The target was CoA pyrophosphatase from Acidobacteriota bacterium.

Target sequence: MQGRLCIAGGTPAAPVQARRLRSQRPSPSAATSLSVVSEFMELGLPTIRRALDLIEPRAITDPLLARAAVLIPIIESSDGPLVLFTKRTETVRYHKGQISFPGGAQNGSEPLETTALRETEEETGIAPAKVQILGRFHDYLSSSNYRVTVFVAMVANDARVTPNPAEVAYLIHVPLRFFVETDPECRMMQRKGLETAVYFYRRGDEVIWGLTARIVKEFVEALVQSIPRRTPGRH

Starting minibinder sequence: MTEKEREFEFEGLLEDLSQKLAQHYMDNGSNPEAIAEVALKFLKENGLTKKDFTKEQIKDIKDAVPFFSGVDYDIFDKL

Co-folded model of the target and the binder:
């Protein structure tokens, strides 16, 4: 049985652009803005599609870096959309006990969508036929120097879910609204001459941090930014 | 073992340490001595000492404690 490299970010490998320096501390203004908007906004499939239509995916083009793909799996529920994460087992070689999106390294020359779907099935038992990829988000550089391409997908509510105990201890469902309503703690890390914001989300006993937290934080920011603003006093 | 393979293994070790520190920090807060003890326990349980690492790797490990605790602390002084 061949182990698969998990692309979960605990420690950021490289910084994104300098404009993120303004988020070095929790910002009361940013936190208030996201919380207020979330009280009035629909986070469902139309909003997700609109956000993906409006973004320009950031690509990492260095051909010397290996490729990986992850999936942001969205599941509809009566209380709004849920995001699916994996909790890695302590027995895997790398990323022990980390909470991450399902995904892994590209095999050969397969399309990256195929990578994301194949690794999701391996880890969670969710068949590719139960997954509708809605679009591509951004590329990220992992601490292990992978170009990680992020796909956003809907998972059918009737999908059979059977976590693979060799790789996954359990699955975690988090309301998408939680990430909109919660400002993550931010700490600045200095490593190899670079300064990088590292984000932390706490929910009960679970911590989502590092690259996984950065991905979901940026994803919900894109959702919020995609919502048309209504002119005050016209309604 | 190649230089790239050794660097890859170190990044995995650093991520495993960082996950334990992050979990402790989120569960218990930023007490510097407690966070340092988690790091020391991790290194001792893996049979690792200062001589197993390059200068840059030692710096990365030493920086993990103050990153989570907020207090500059040299854990290798206790190994």
């Amino acid at each position: 049985m061949q182990g698969r490299l998990c692309i979960a970010g605990g420690t950021p490998a490289a910084p994104v652009q300098a404009r993120r320096l303004r988020s070095q501390r929790p910002s009361p203004s940013a936190a208030t803005s996201l919380s207020v908007v979330s009280e009035f906004m629909e986070l469902g499939l139309p909003t997700i599609r609109r956000a993906l239509d409006l973004i320009e995916p950031r690509a990492i083009t260095d051909p010397l870096l290996a490729r990986a793909a992850v999936l942001i799996p969205i599941i509809e529920s009566s209380d709004g959309p849920l995001v699916l994460f994996t909790k890695r087992t302590e027995t895997v070689r790398y990323h022990k006990g980390q909470i991450s999106f399902p995904g892994g390294a590209q095999n050969g020359s397969e399309p990256l969508e195929t990578t994301a779907l194949r690794e999701t099935e391996e880890e969670t038992g969710i068949a590719p036929a139960k997954v509708q990829i809605l679009g591509r988000f951004h590329d990220y550089l992992s601490s292990s120097n992978y170009r990680v391409t992020v796909f956003v997908a809907m998972v059918a509510n009737d999908a059979r879910v059977t976590p693979n105990p060799a790789e996954v201890a359990y699955l975690i469902h988090v309301p998408l609204r939680f990430f909109v309503e919660t400002d993550p703690e931010c700490r600045m890390m200095q490593r190899k001459g670079l300064e990088t914001a590292v984000y932390f989300y706490r929910r009960g006993d679970e911590v989502i941090w590092g690259l996984t937290a950065r991905i979901v934080k940026e994803f919900v920011e894109a959702l919020v930014q995609s919502i048309p603003r209504r002119t005050p006093g016209r309604h | 073992m190649t230089e790239k393979e050794r660097e890859f293994e170190f990044e995995g070790l650093l991520e495993d340490l960082s996950q334990k520190l992050a979990q402790h920090y989120m569960d218990n807060g930023s007490n510097p001595e407690a966070i340092a003890e988690v790091a020391l326990k991790f290194l001792k349980e893996n049979g690792l000492t200062k001589k197993d690492f390059t200068k840059e790797q030692i710096k990365d490990i030493k920086d993990a404690v103050p990153f989570f605790s907020g207090v500059d602390y040299d854990i290798f002084d206790k190994l």

All structures and binding outcomes here were computed predictions, not measurements.

The first candidate carried F10Y, S18T and F68S, and in prediction it looked like a step backward from the starting design, which remained the parent sequence. No reliable pose emerged. Binder F10 had no steady contact, but S18 had hydrogen-bonded to target T11 and touched W209, while F68 had rested on target F200 and W209. Serine at 68 plausibly gave up useful aromatic packing.

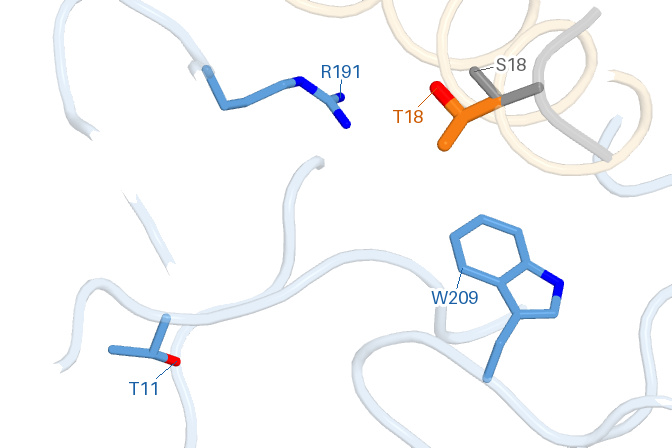
Binder S18T near target T11, R191 and W209, with the old side chain gray, the new one orange and target residues blue. In every panel, a dashed line is a polar contact in that particular model; the discussion ignores those that don't recur across predictions.

With Y25R and F68Y, the complex was predicted to be less stable, and both were dropped. The model could not place this binder confidently. Binder Y25 had packed against and hydrogen-bonded to target E185 and R187. Arginine may have been repelled by R187, though its effect could not be separated from that of the added hydroxyl at 68.

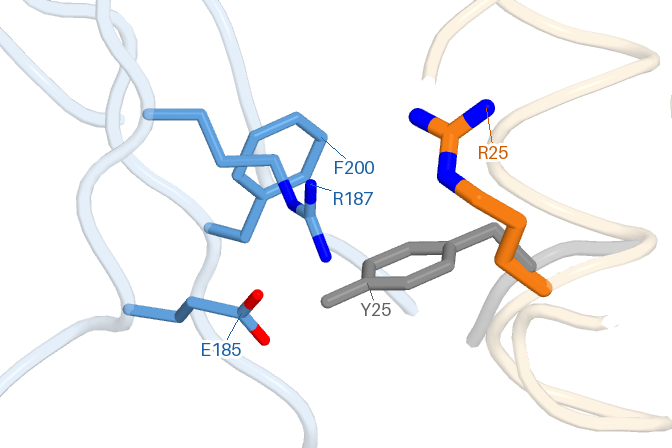
Binder Y25R, overlaid on the earlier pose, near target E185, R187 and F200.

In terms of predicted binding, A22I with D63E was an improvement, and the pair entered the parent sequence. On the binder's first helix, A22 had reached only target W209, whereas I22 also met F200 and V207. The larger branched side chain probably filled this hydrophobic patch better. On the third helix, E63 grazed target Q190, where D63 had made no lasting contact. Binder F68 gained packing on target M189, while Y25 lost its hydrogen bonds.

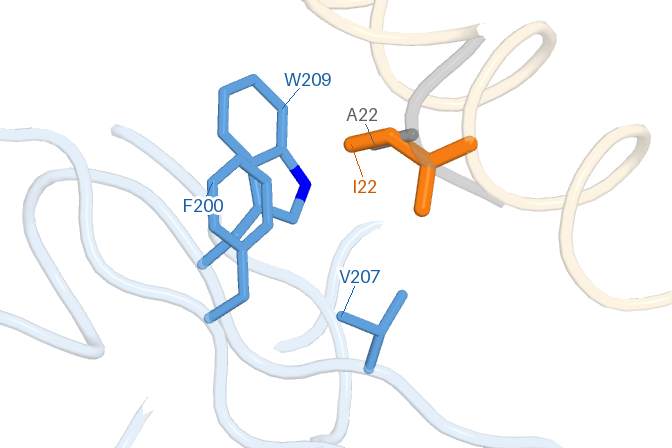
Binder A22I with target F200, V207 and W209.

The Q19N, Y25W and G70Q candidate was modelled to engage the target far less strongly than the parent sequence and was discarded. Binder Q19 had lain against target G97 and Q98 and hydrogen-bonded to W209, whereas Y25 only brushed the target and loop residue G70 had no steady partner. Without a trustworthy new pose, the cause stayed open.

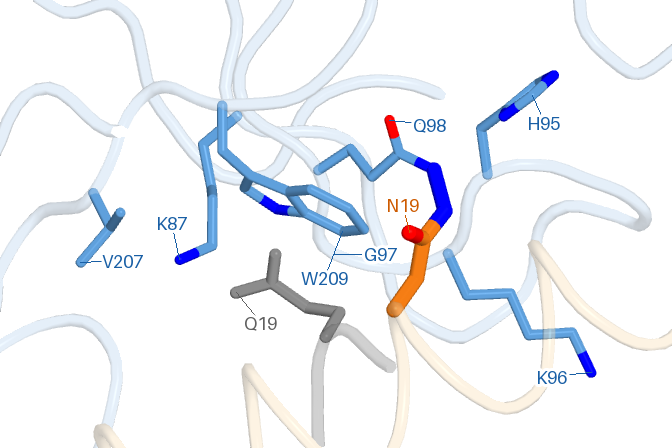
Binder Q19N near target K96, G97, Q98 and W209.

The Q19N and F68Y candidate was expected to bind far less tightly, so the parent sequence stood. Again the placement was uncertain. Binder F68 had been packing on target M189, F200 and W209. Sharing Q19N with the previous candidate cast suspicion on the shorter amide, without isolating it.

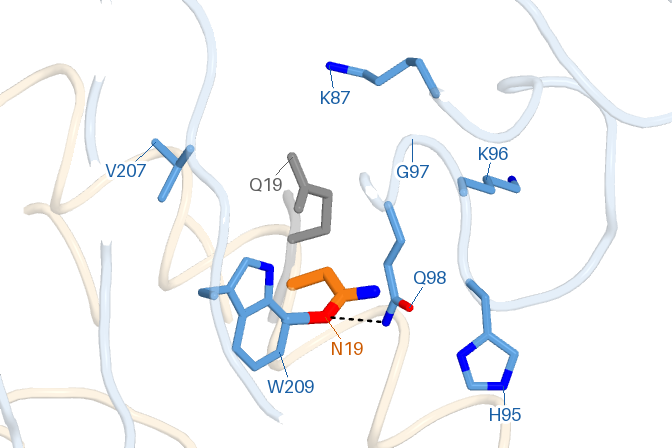
Binder Q19N with target G97, Q98, V207 and W209.

The Q19N, K20E and F67I mutant looked like a large step backward in prediction and was set aside, with no dependable pose. Binder K20 had formed a salt bridge with target E90, so glutamate could have turned attraction into repulsion. Binder F67 had covered target R187, M188, M189, V198 and F200, and that packing may also have suffered.

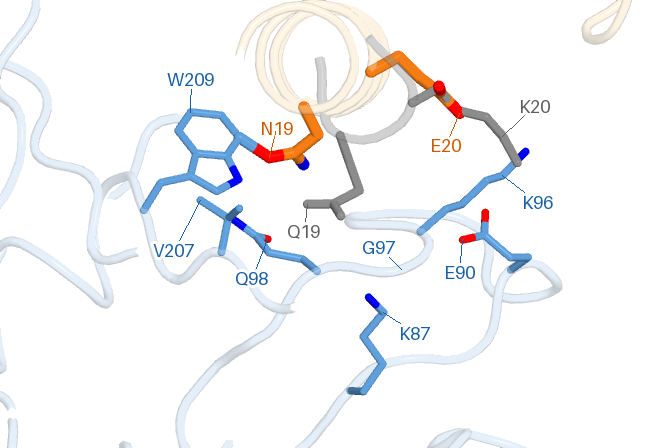
Binder Q19N and K20E near target E90, Q98 and W209.

Given K4Y, E15P and S18A, the computed complex was much less stable, and none was kept. Its arrangement was unresolved. Binder K4 had only skimmed target L64 and S18 had touched W209, but E15 had hydrogen-bonded to target H95 and S143. Proline cannot make those side-chain bonds and tends to disrupt helices, making it the likeliest cause.

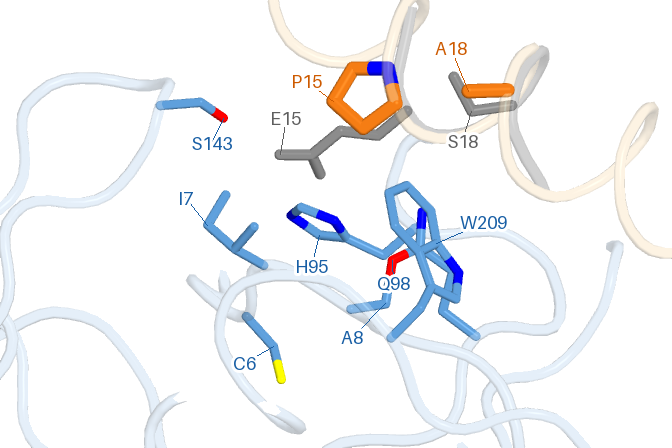
Binder E15P and S18A, overlaid on the earlier pose, near target H95, Q98, S143 and W209.

For predicted binding, G12A, S18Q and Y25W together were a gain, and all joined the parent sequence. Binder A12 packed on target Y94, which glycine had hardly reached, and alanine also favors helices. Binder Q18 kept serine's contact with target W209. Binder W25 spread across target E185, F200 and R202, where tyrosine had only brushed R187 and R202. The added surface may have outweighed binder F68 losing target M189 and W209, though no single mutation could be credited.

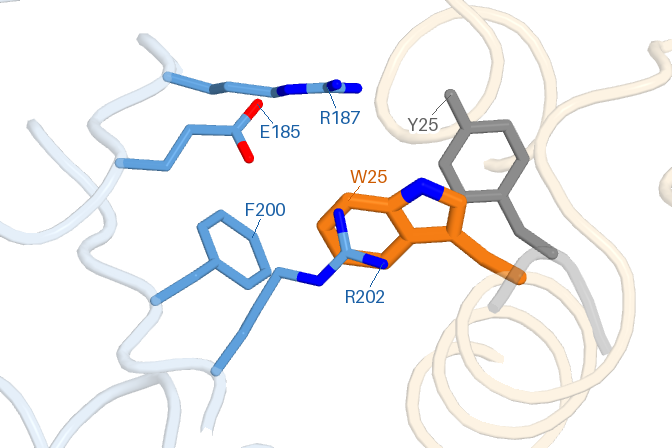
Binder Y25W with target E185, R187, F200 and R202.

The L14F candidate was predicted to engage the target more strongly and became the parent sequence. Binder L14 had scarcely reached target R191, but F14 packed against it, as suits an aromatic ring beside an arginine. Further along the helix, binder Q23 and M26 gained hydrogen bonds with target D205 and R202. Binder F67 lost some contacts and D27 came near the like-charged target D205, apparently at tolerable cost.

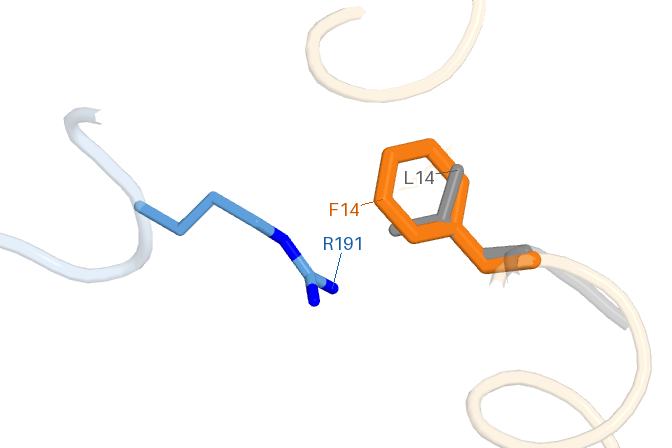
Binder L14F with target R191.

The F8W, F14M and F67R candidate was expected to bind much less tightly and was not retained. No convincing complex formed in the model. Binder F8 had sat against target Y94, S144 and Y146, where tryptophan may have been too bulky. F14M removed the ring from target R191, and F67R put a positive charge at a position that had packed on target R187 and M189. Any of these could have contributed.

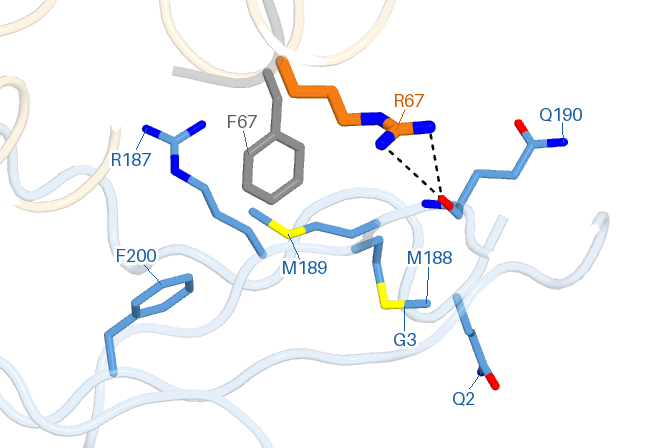
Binder F67R near target R187, M188, M189 and Q190.

The P66A, F67V and G70Q mutant looked like an improvement in prediction and replaced the parent sequence. Binder V67 kept phenylalanine's packing on target R187 and M189, exchanged G3 for R4, and made a backbone hydrogen bond to R187. Binder Q70 packed on target M1, whereas glycine had made only glancing contacts, and position 66 stayed marginal. Binder E63 gained a salt bridge with target R4, although E11 lost one with K192. Together, the mutations may have let the third helix settle against the target's N-terminal segment.

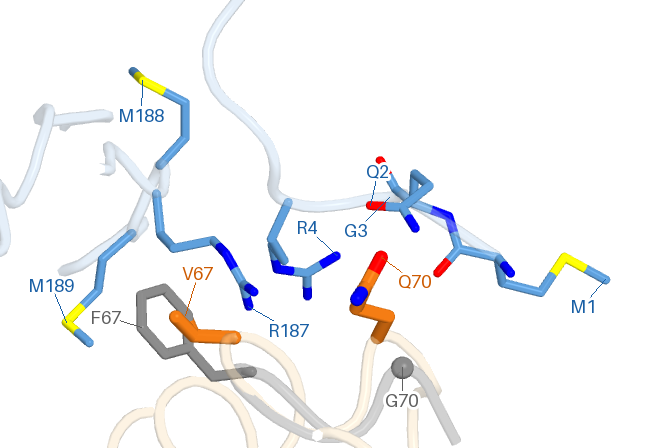
Binder F67V and G70Q with target M1, R4, R187 and M189.

With Q19N alone, the complex was predicted to be less stable, so glutamine stayed. Binder N19 preserved the packing on target Q98 and the hydrogen bond to W209, and even added a bond to the K96 backbone. Elsewhere, binder E15 gained packing on target H95 and E56 lost it on K192. These contacts did not explain the decline, but every candidate carrying N19 had fared worse.

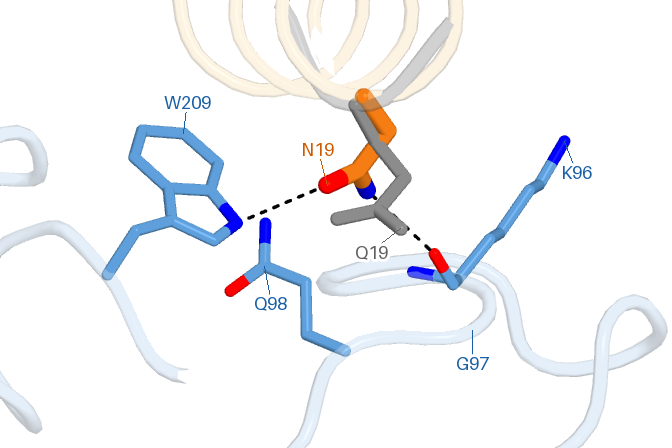
Binder Q19N with target K96, G97, Q98 and W209.

In terms of modelled binding, Q19I, D60K and E63N were a large step backward and were abandoned. No pose could be trusted. Isoleucine could not reproduce binder Q19's hydrogen bond to target W209. Binder D60 and E63 had formed salt bridges with target R191 and R4, respectively, so reversing one charge and neutralizing the other probably suited this basic surface poorly.

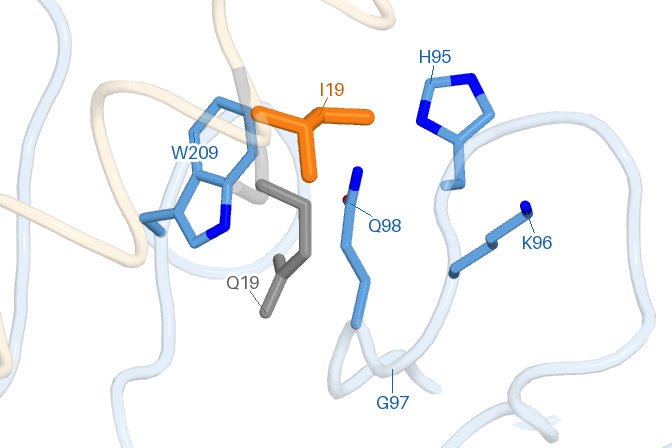
Binder Q19I near target K96, G97, Q98 and W209.

The E63R and V67I candidate was computed to engage the target far less strongly, leaving the parent sequence unchanged. Binder R63 still packed on target Q190 but lost the hydrogen bond to its backbone and the salt bridge with R4. Binder I67 kept target R187 and M189 but not R4. Binder D72 and Q70 also lost target R4 and M1, respectively, suggesting that the new positive charge had pushed the N-terminal segment away.

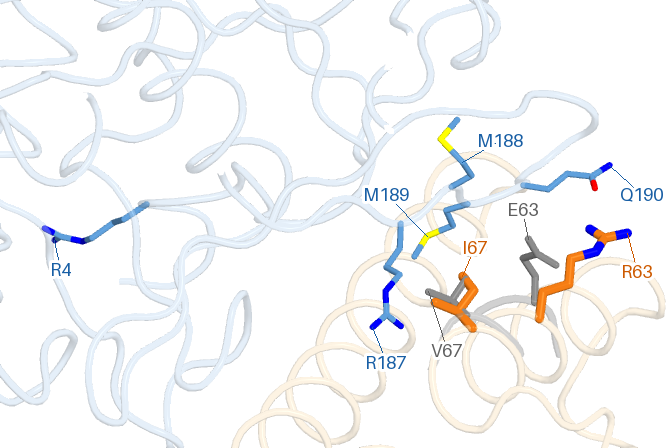
Binder V67I and E63R with target R4, R187, M189 and Q190.

The E37K candidate was expected to bind about as well as the parent sequence and was not adopted. Neither residue at this second-helix position contacted the target steadily, which probably explained why the charge reversal mattered so little. Contact with target R202 merely shifted from binder M26 to W25.

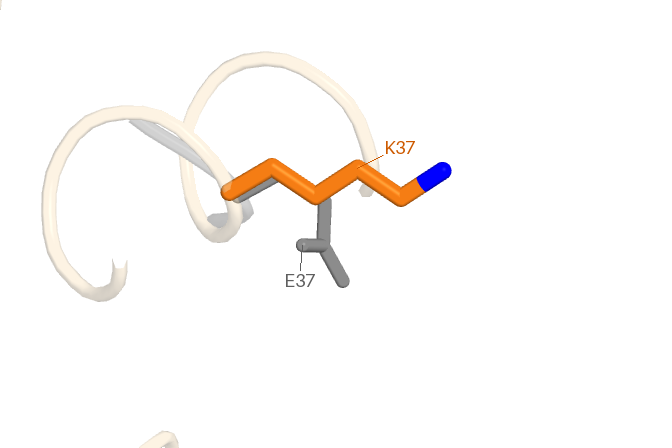
Binder E37K, with no target residue close enough to be drawn.

The F68Y single mutant looked like a predicted improvement and became the parent sequence. Binder F68 had packed only on target F200, while Y68 also reached M189. Binder Q18 gained target M189 and M26 gained F200, suggesting a snugger hydrophobic cluster despite some lost peripheral contacts. The earlier setbacks involving F68Y may therefore have reflected its companion mutations or different parent sequences.

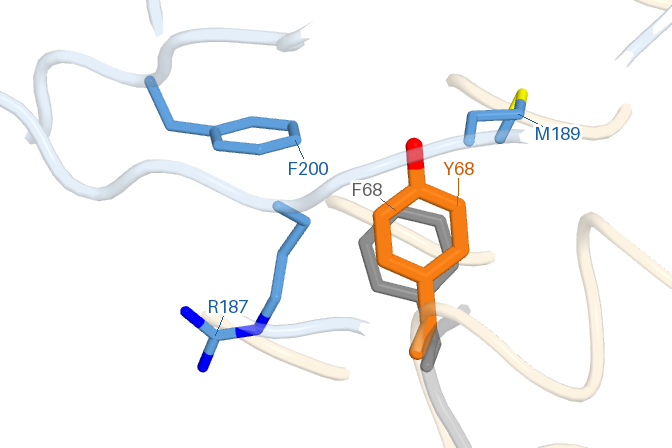
Binder F68Y with target R187, M189 and F200.

With F14L, D16K and E63N, the predicted complex was far less stable, and all were rejected. The binder had no reliable placement. F14L removed a ring that had packed on target M189 and R191. Binder D16 had packed on target K96 and hydrogen-bonded to its backbone, so lysine risked repulsion. E63N again removed the charge that paired with target R4.

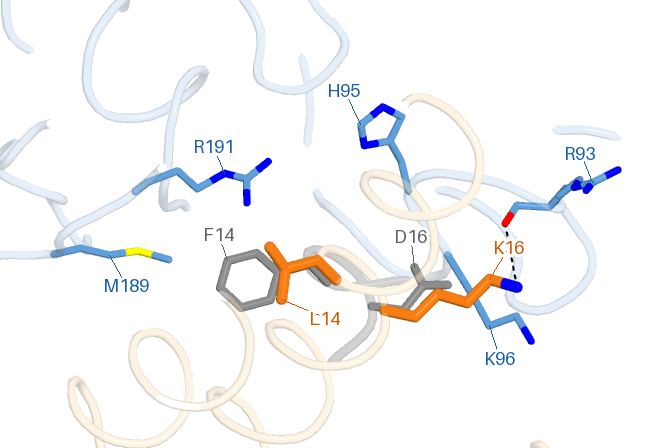
Binder D16K and F14L near target K96, M189 and R191.

The best design overall came from the F68Y candidate and carried G12A, L14F, S18Q, A22I, Y25W, D63E, P66A, F67V, F68Y and G70Q. It was predicted to bind far better than the start, with a confidently modelled interface.

Final sequence: MTEKEREFEFEALFEDLQQKLIQHWMDNGSNPEAIAEVALKFLKENGLTKKDFTKEQIKDIKEAVAVYSQVDYDIFDKL

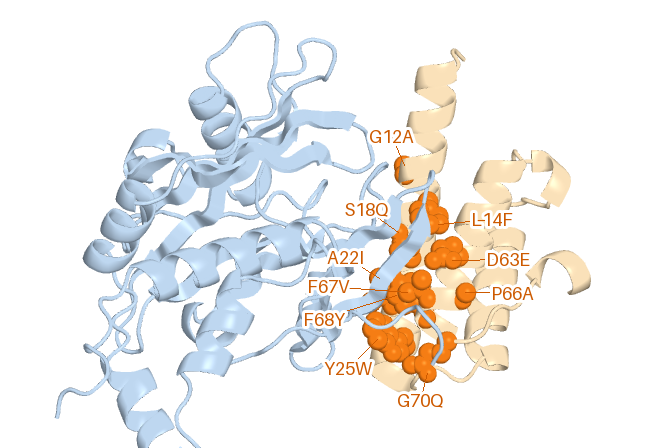
The final complex, with the target pale blue, the binder pale orange and side chains that differ from the start as orange spheres.

The predictions favored a binder whose first and third helices covered the target's hydrophobic strand residues M189, F200, V207 and W209. Binder I22, W25, M26, V67 and Y68 supplied that packing, with F14 against target M189 and R191, and F8 and A12 against target Y94. Only the gains from F14 and Y68 were isolated, and the other retained mutations came in groups.

Around this core, the predictions favored acidic binder residues facing the target's basic ones: E9 at R93, E11 and D60 at R191, D16 beside K96, and E63 and D72 at R4. Binder K20 complemented target E90, while E15 and Q19 provided hydrogen bonds to target H95, S143 and W209. The predictions disfavored shortening binder Q19 to asparagine. On the weaker evidence of combined mutations, they also argued against proline at 15, shrinking the aromatics at 14 or 68, removing the acid at 63, and placing positive charges at 16, 25, 60, 63 or 67.